# Reshaping a nanobody against aspartate 1-decarboxylase

An isoleucine on a surface loop marks this site on aspartate 1-decarboxylase, here from the bacterial candidate phyla. Two leucines, a glutamate and a polar stretch containing threonine and asparagine share the site, which faces a nanobody of 125 residues.

Target sequence: MQKIILNSKIHRMLVTNKNINYEGSIEIDKEILDLSNIHEGEMVQVVNLNTGERFETYTIAGKPGSRVCALNGGAARKGEIGDLLLIMSYCIIDLDKIETHKPTILIMGEGNEVKAKK

Starting nanobody: EVQLQASGGGFVQPGGSLRLSCAASGYIGNIYYMGWFRQAPGKEREFVSAILLRGSDFTYYADSVKGRFTISRDNSKNTVYLQMNSLRAEDTATYYCAPPNGPNLALDPSEYSYWGQGTQVTVSS

Predicted structure:
Amino acid sequence: MQKIILNSKIHRMLVTNKNINYEGSIEIDKEILDLSNIHEGEMVQVVNLNTGERFETYTIAGKPGSRVCALNGGAARKGEIGDLLLIMSYCIIDLDKIETHKPTILIMGEGNEVKAKK
Amino acid sequence: EVQLQASGGGFVQPGGSLRLSCAASGYIGNIYYMGWFRQAPGKEREFVSAILLRGSDFTYYADSVKGRFTISRDNSKNTVYLQMNSLRAEDTATYYCAPPNGPNLALDPSEYSYWGQGTQVTVSS
């Protein structure tokens, strides 16, 4: 038996950019993706902490060190620049591995700098 | 329309400090970021720092100034500040504040059109 379980969570990522005319995606600084164990193209669930909106999209890698978080295409309708997001990825694991599974959790601080990694 | 007034420049010795101000007047309702740029004689304008003017705090710095410069805002005065510490000779330039042309964070000067008057910063012995 397999379960869908949290793989990674990015807490309080600030929306820096919106591009309605781009393909639908969430663009995240490559360094932050790497630290969070989220890969380019990976599906994520996004929760807007300011509005309560929830949506799913895929990630694209932004310029390393830019600290960008851009809502692209239809995702741009789900938030405003300055809003804070929860960004979550999920994985499928065997039931017997759940007790040893440890998700990656990033807590963001000012300027989309990583404040803590758990 | 928005009007921008950069001020606070002057002469300082290496290691000294200055605080620049960028006061905005007029319509600011669609301005999300304010950027600071600088231009030394014979060089192109280069990005220094940017700040988000609404919502949660967001600041961004060029590598050359990170740790020495601090950008801040006072929304009650529609003013952005650049606190410049540990100044070096290579910080000598005319400093400009400007909003990007669109709502997004922008680091390239080609994404800015309204530069206003600059303020001169001179760091020398």
């Amino acid at each position: 038996m397999q379960k869908i379980i949290l793989n990674s969570k990015i807490h309080r990522m600030l929306v820096t950019n919106k591009n309605i005319n781009y393909e639908g995606s969430i663009e995240i600084d490559k360094e932050i993706l790497d630290l969070s164990n989220i890969h380019e193209g990976e599906m994520v669930q996004v929760v807007n902490l300011n509005t309560g909106e929830r949506f799913e999209t895929y990630t694209i890698a932004g310029k390393p060190g830019s600290r960008v978080c851009a809502l692209n295409g239809g995702a741009a309708r789900k938030g405003e620049i300055g809003d804070l997001l929860l960004i979550m990825s999920y994985c499928i694991i065997d039931l017997d591995k759940i007790e040893t599974h440890k998700p990656t959790i990033l807590i963001m601080g000012e300027g989309n700098e990583v404040k803590a990694k758990k | 329309e928005v009007q921008l007034q950069a001020s606070g420049g002057g002469f300082v010795q290496p290691g000294g400090s200055l605080r620049l101000s960028c006061a905005a007047s007029g319509y600011i309702g669609n301005i999300y970021y304010m950027g600071w740029f600088r231009q030394a004689p014979g060089k192109e304008r280069e990005f220094v720092s940017a700040i988000l003017l609404r919502g949660s705090d967001f600041t961004y710095y060029a590598d050359s100034v990170k740790g020495r410069f601090t950008i801040s805002r006072d929304n009650s005065k529609n003013t952005v500040y650049l606190q410049m510490n540990s100044l070096r000779a290579e910080d000598t330039a005319t400093y400009y504040c400007a909003p990007p042309n669109g709502p997004n964070l922008a680091l390239d000067p080609s994404e800015y059109s309204y530069w206003g008057q600059g303020t001169q910063v001179t760091v020398s012995s």

The structures are modeled, so every effect on binding is a prediction and none is a measurement. Residues are numbered sequentially along each chain, without an antibody scheme. Each variant is made from the running best, initially the starting nanobody, and compared with it.

## Tyr33Leu and Asp57Phe

The binder's Tyr33, in CDR1, hydrogen-bonds to the backbone of target Thr16 and rests on Ile81. Its Asp57, in CDR2, sits near the like-charged target Glu110. Replacing them with leucine and phenylalanine is predicted to be strongly deleterious. No reliable binding mode emerges, and either replacement could be responsible.

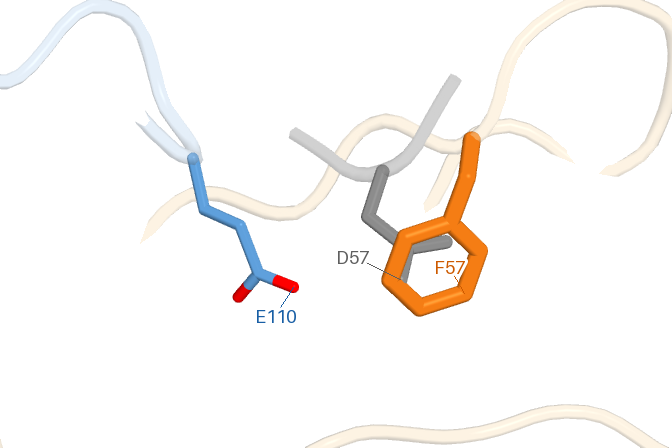
Asp57Phe beside target Glu110, with the old side chain gray, the new one orange and the target blue. Throughout, dashed lines are the polar contacts of just the one model drawn; the discussion ignores those that don't recur across predictions.

## Tyr33Pro and Asp57Ile

The same binder positions, facing target Thr16, Ile81 and Glu110, now take proline and isoleucine. This pair too is predicted to be strongly deleterious, leaving the nanobody's placement uncertain. Proline cannot supply the tyrosine's hydrogen bond and may distort CDR1.

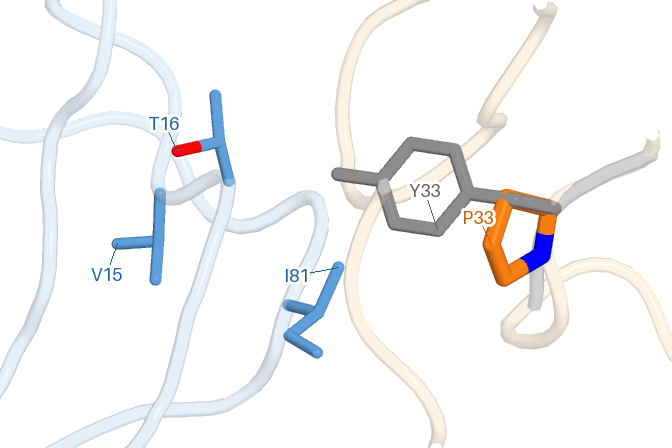
Tyr33Pro overlaid on the earlier pose, with target Val15, Thr16 and Ile81.

## Leu52Asn and Gly55Ser

In CDR2, Leu52 grazes target Leu14, Ile81 and Gly82, while Gly55 has no consistent partner. The predicted effect is severely deleterious, with no dependable complex. Asparagine may be too polar for these surroundings, or the loop may resist serine, but such light contacts explain little.

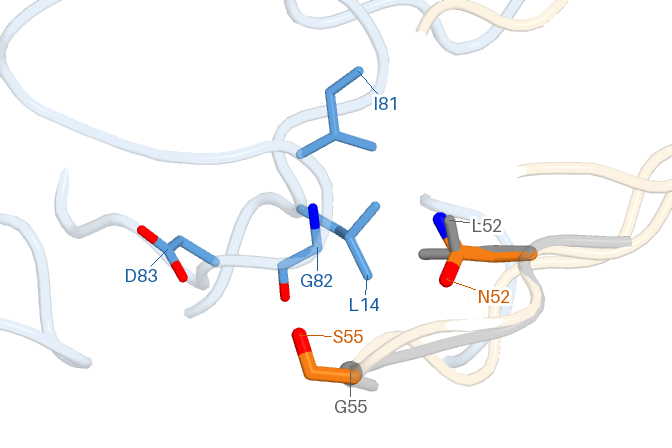
Leu52Asn and Gly55Ser overlaid on the earlier pose, near target Leu14, Ile81 and Gly82.

## Tyr33Val

Here the only residue changed is the binder tyrosine bridging target Thr16 and Ile81. Valine is predicted to be strongly deleterious, and the nanobody finds no settled orientation. A short, branched side chain probably cannot span the gap, and it has no hydroxyl to offer the target backbone.

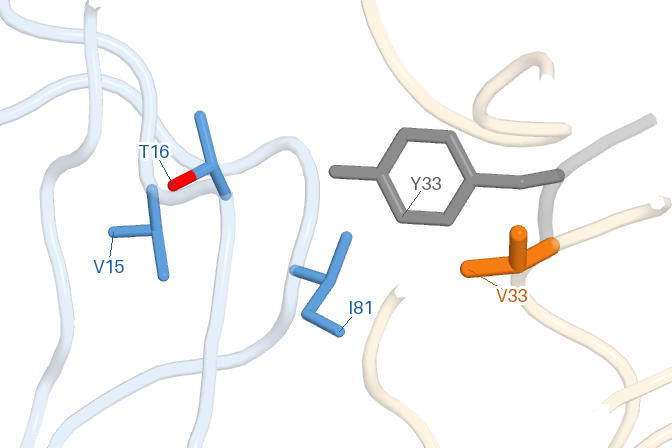
Tyr33Val with target Val15, Thr16 and Ile81.

## Tyr32Phe, Tyr33Asn, Asp57Gly and Leu105Ser

Both CDR1 tyrosines lean on target Ile81, and binder Asp57 neighbors target Glu110. In CDR3, Leu105 uses its backbone to hydrogen-bond with target Thr16 and Asn17. Together the replacements are predicted to be highly deleterious. There is no trustworthy interface to inspect, though losing Tyr33 may be explanation enough.

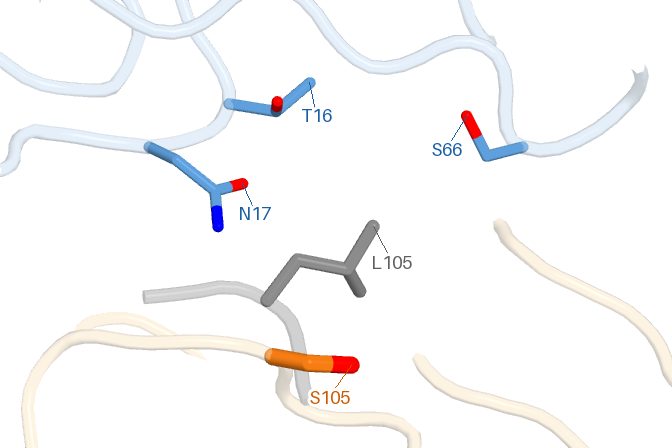
Leu105Ser overlaid on the earlier pose, with target Thr16, Asn17 and Ser66.

## Phe58Leu

Phe58 of CDR2 lies against target Leu14, Thr16, Gly111 and Asn112. Leucine is predicted to be about neutral, so the starting design remains the running best.

Leu58 keeps target Thr16 and Gly111 and reaches Arg67. Elsewhere, hydrogen bonds appear to target Glu80, Glu110 and Gly111, while binder Tyr60 loses target Gly65 and Arg67. A smaller hydrophobic residue seems tolerable, perhaps because these shifts offset one another.

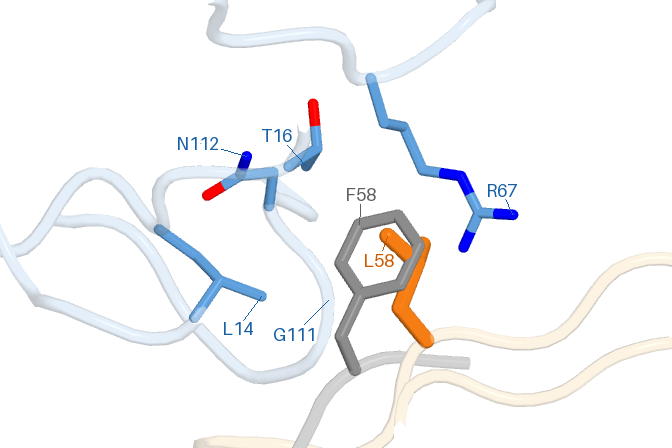
Phe58Leu among target Leu14, Thr16, Arg67, Gly111 and Asn112.

## Tyr32Arg, Ser56Gly, Asp57Ser and Leu105Ile

Binder Tyr32, Ser56 and Asp57 face target Ile81, Leu84 and Glu110 respectively, and binder Leu105 bonds to target Thr16 and Asn17. The prediction is strongly deleterious, with no well-defined complex even though Tyr33 remains. Arginine may suit the hydrophobic Ile81 poorly, or isoleucine's branching may disturb the CDR3 backbone.

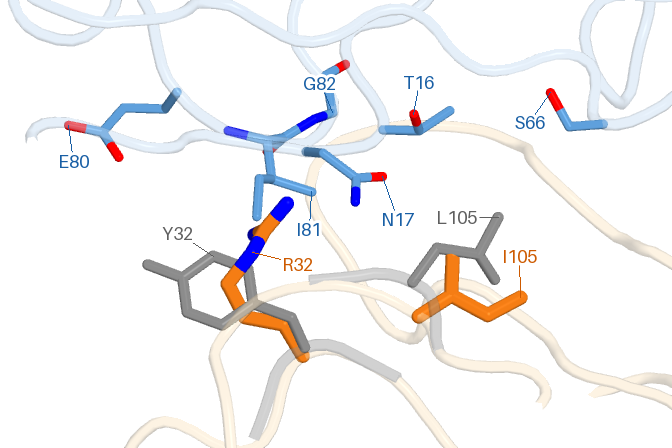
Leu105Ile and Tyr32Arg overlaid on the earlier pose, near target Thr16, Asn17, Glu80 and Ile81.

## Tyr32Ala, Ser56Thr, Asp57Ala and Pro103Gly

The binder residues facing target Ile81, Leu84 and Glu110 change again, along with CDR3's Pro103, which brushes Ile81. This combination is predicted to be beneficial and becomes the running best.

Binder Ala57 settles against target Glu110 and forms a backbone-to-backbone hydrogen bond with Gly111, while the other new residues touch only lightly. Relief of charge repulsion is a plausible reason, although the effect of Asp57Ala cannot be separated from that of its companions.

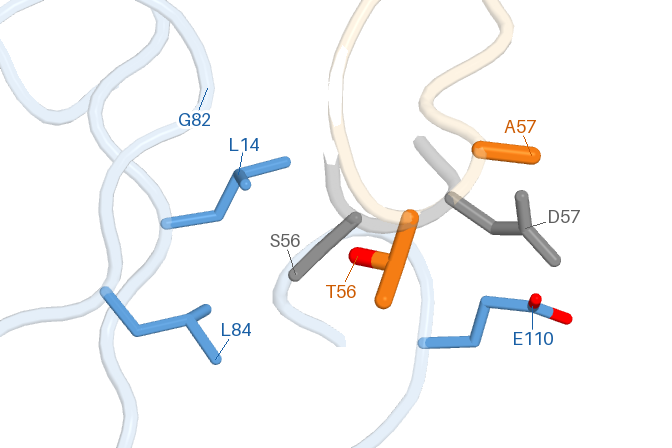
Asp57Ala and Ser56Thr with target Leu14, Gly82, Leu84 and Glu110.

## Arg54Phe, Thr59Gln, Asn104Ser and Leu105Lys

In CDR2, Arg54 skims the target's Ile81 loop and the Thr59 backbone bonds to target Arg67. In CDR3, Asn104 rests on target Asn17 and hydrogen-bonds to Asn19 and the Lys18 backbone, with binder Leu105 now in light contact alongside. Changing all four is predicted to be strongly deleterious. No convincing pose remains, possibly because serine is too short to reproduce the asparagine's bonds.

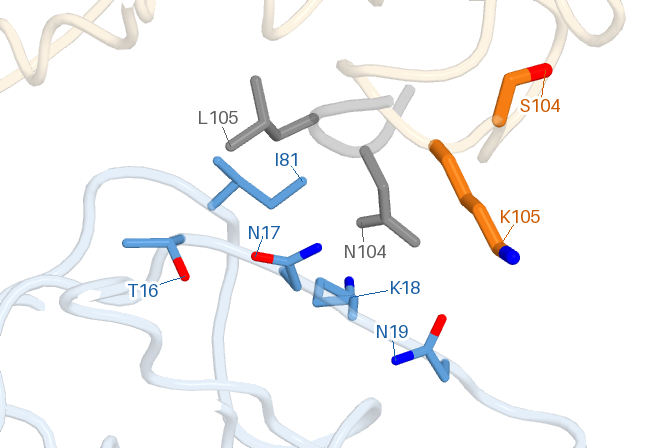
Asn104Ser and Leu105Lys overlaid on the earlier pose, along target Thr16 to Asn19.

## Met34Ile and Gly55Lys

Met34 of CDR1 makes no lasting target contact, and Gly55 of CDR2 just reaches target Gly82. The pair is predicted to be beneficial, and both replacements are carried forward.

Neither new side chain steadily engages the target. However, binder Thr56 now nestles against target Leu14 and Leu84 and bonds to the Gly82 backbone, while binder Ala57 loses its backbone bond. The benefit may be indirect, through loop shape.

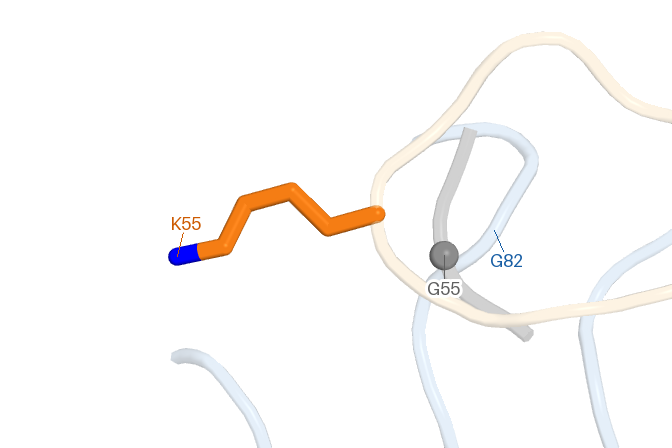
Gly55Lys near target Gly82.

## Arg54Thr, Ala57Asp, Phe58Tyr and Ser113Ala

Binder Arg54 grazes target Ile81, Ala57 meets target Glu110, and Phe58 covers target Leu14 and Thr16. Ser113 of CDR3 has no regular partner. A strongly deleterious effect is predicted, without a reliable pose. Aspartate presumably restores the repulsion with Glu110, and the added hydroxyl at position 58 may fit poorly.

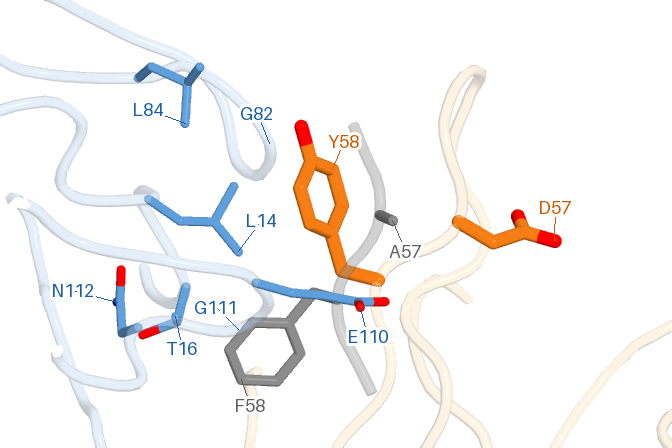
Phe58Tyr and Ala57Asp with target Leu14, Thr16, Glu110 and Gly111.

## Leu52Gly, Phe58Tyr, Asn104Tyr and Leu105His

The binder's Leu52 and Phe58 both press on target Leu14, while its Asn104 and Leu105 hold the target stretch from Thr16 to Asn19. This variant is predicted to be severely deleterious, and its docking is unresolved. It probably disrupts hydrophobic packing and hydrogen bonding at once.

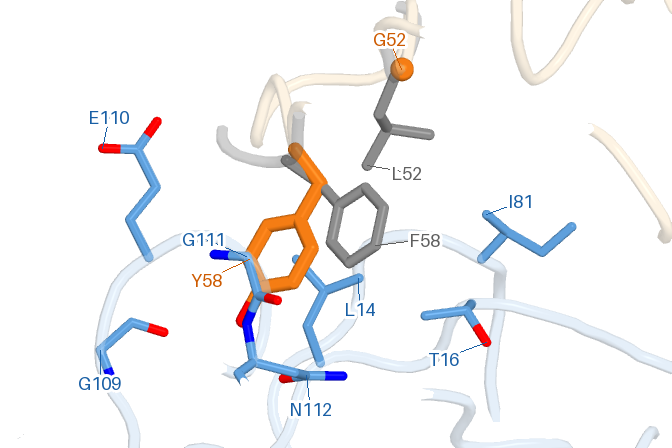
Phe58Tyr and Leu52Gly overlaid on the earlier pose, near target Leu14, Thr16, Ile81 and Gly111.

## Thr56Phe

Thr56 of CDR2 touches target Leu14 and Leu84 and bonds to the Gly82 backbone. Phenylalanine is predicted to be beneficial and joins the running best.

The ring lies on Leu84, giving up the hydrogen bond and the Leu14 contact. Binder Arg54 now meets target Gly82, Ala57 regains its bond to target Gly111, and Phe58 reaches target Arg67, although framework Lys66 loses its salt bridge to target Glu113. A larger nonpolar face on Leu84 may seat CDR2 better as a whole.

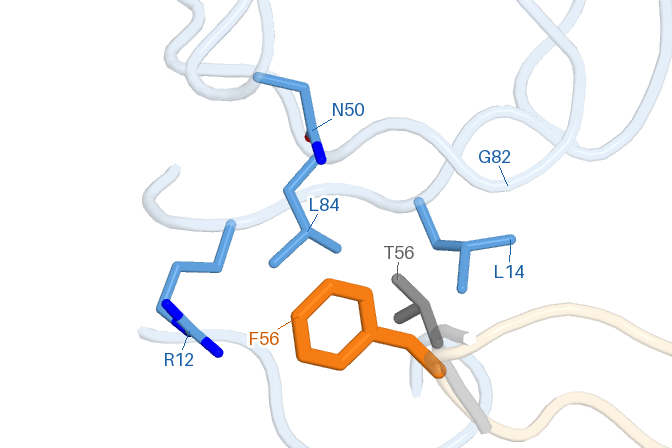
Thr56Phe with target Arg12, Leu14, Asn50, Gly82 and Leu84.

## Asn104Leu

Asn104 of CDR3 still sits on target Asn17 and bonds to Lys18 and Asn19. On its own, leucine is predicted to be strongly deleterious, and no credible complex results. It is similar in size but lacks the amide, which suggests that hydrogen bonding is what matters here.

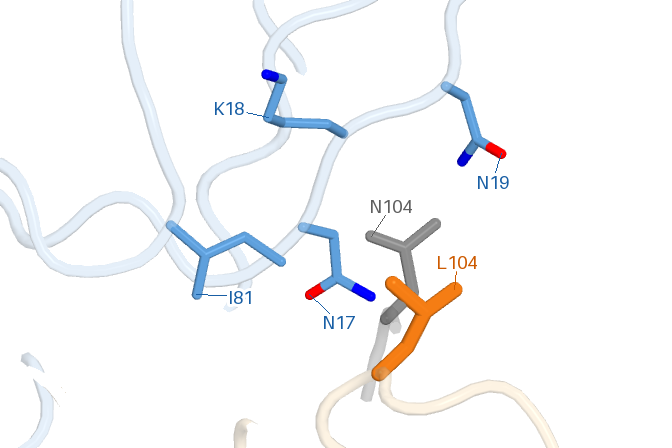
Asn104Leu with target Asn17, Lys18, Asn19 and Ile81.

## Lys55Gly, Phe56Ser, Ala57Leu and Gly103Pro

Three binder positions revert to their starting residues: the unengaged Lys55, Phe56 on target Leu84, and Gly103 near target Ile81. Binder Ala57, against target Glu110 and Gly111, becomes leucine. The set is predicted to be strongly deleterious.

A pose survives, with Pro103 on Ile81, but Ser56 scarcely reaches Leu84, and Leu57 touches Glu110 without bonding to Gly111. Looser seating of CDR2 is the likely cost.

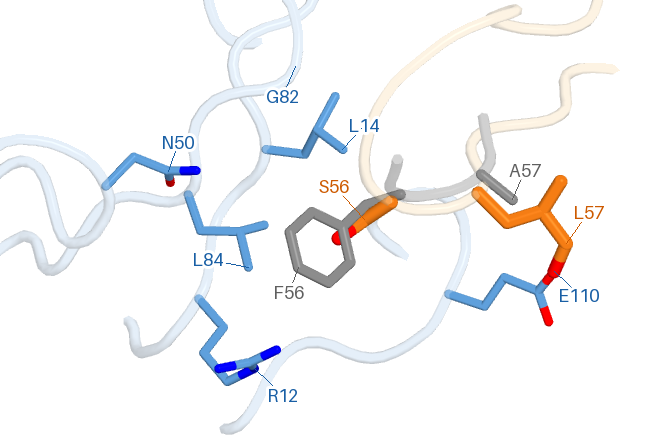
Phe56Ser and Ala57Leu with target Leu14, Gly82, Leu84 and Glu110.

## Ala32Val and Tyr33Phe

Both CDR1 residues contact target Ile81, and Tyr33 also touches target Thr16 and bonds to its backbone. These replacements are predicted to be deleterious and are not kept.

Val32 and Phe33 preserve the packing, but the Thr16 hydrogen bond disappears, as does the bond from binder Ala57 to target Gly111. The hydroxyl probably contributes, although valine may share the blame.

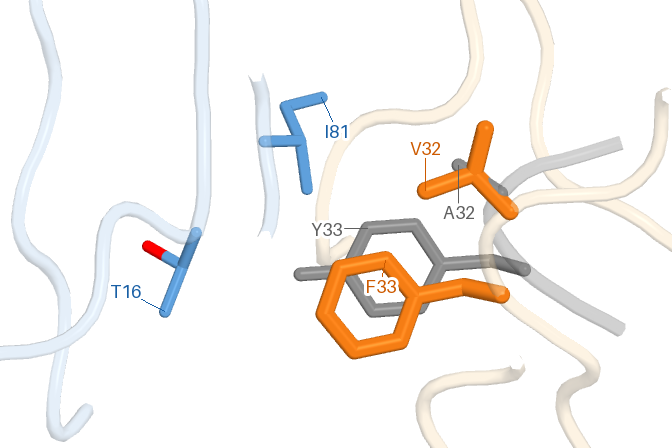
Tyr33Phe and Ala32Val with target Thr16 and Ile81.

## The resulting design

The overall best is the variant that introduces Thr56Phe. Relative to the start it carries Tyr32Ala, Met34Ile, Gly55Lys, Ser56Phe, Asp57Ala and Pro103Gly. Together these are predicted to be strongly beneficial, and the interface is modeled with confidence.

Final nanobody: EVQLQASGGGFVQPGGSLRLSCAASGYIGNIAYIGWFRQAPGKEREFVSAILLRKFAFTYYADSVKGRFTISRDNSKNTVYLQMNSLRAEDTATYYCAPPNGGNLALDPSEYSYWGQGTQVTVSS

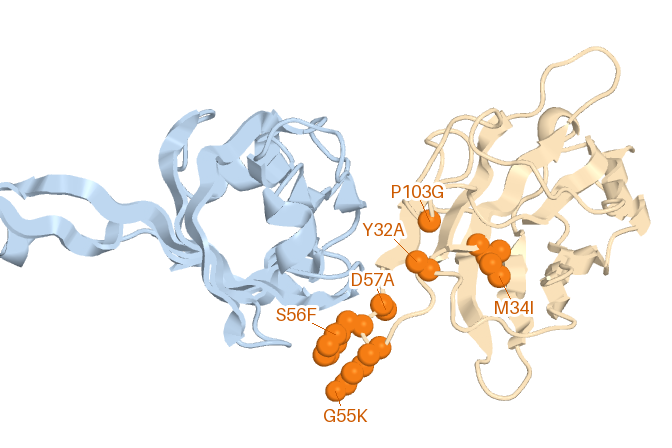
The final complex, with the target pale blue, the binder pale orange and side chains that differ from the start as orange spheres.

## What this target wants

The predictions favor two hydrogen-bonding anchors on the binder, each supported by a single replacement. Tyr33 lays its ring on target Ile81 while bonding to the Thr16 backbone, and Asn104 engages target Asn17 to Asn19.

In CDR2 they favor nonpolar side chains: Phe56 on target Leu84, Leu52 on target Leu14, and phenylalanine at 58 over target Leu14 and Thr16, with leucine tolerated there in the starting design. Alanine appears to suit binder position 57, where the backbone approaches target Gly111.

The clearest things to avoid are aliphatic residues at either anchor. An acid facing target Glu110, tyrosine at binder position 58 and replacements of binder Leu105 also look unfavorable, but that evidence comes only from variants with several changes.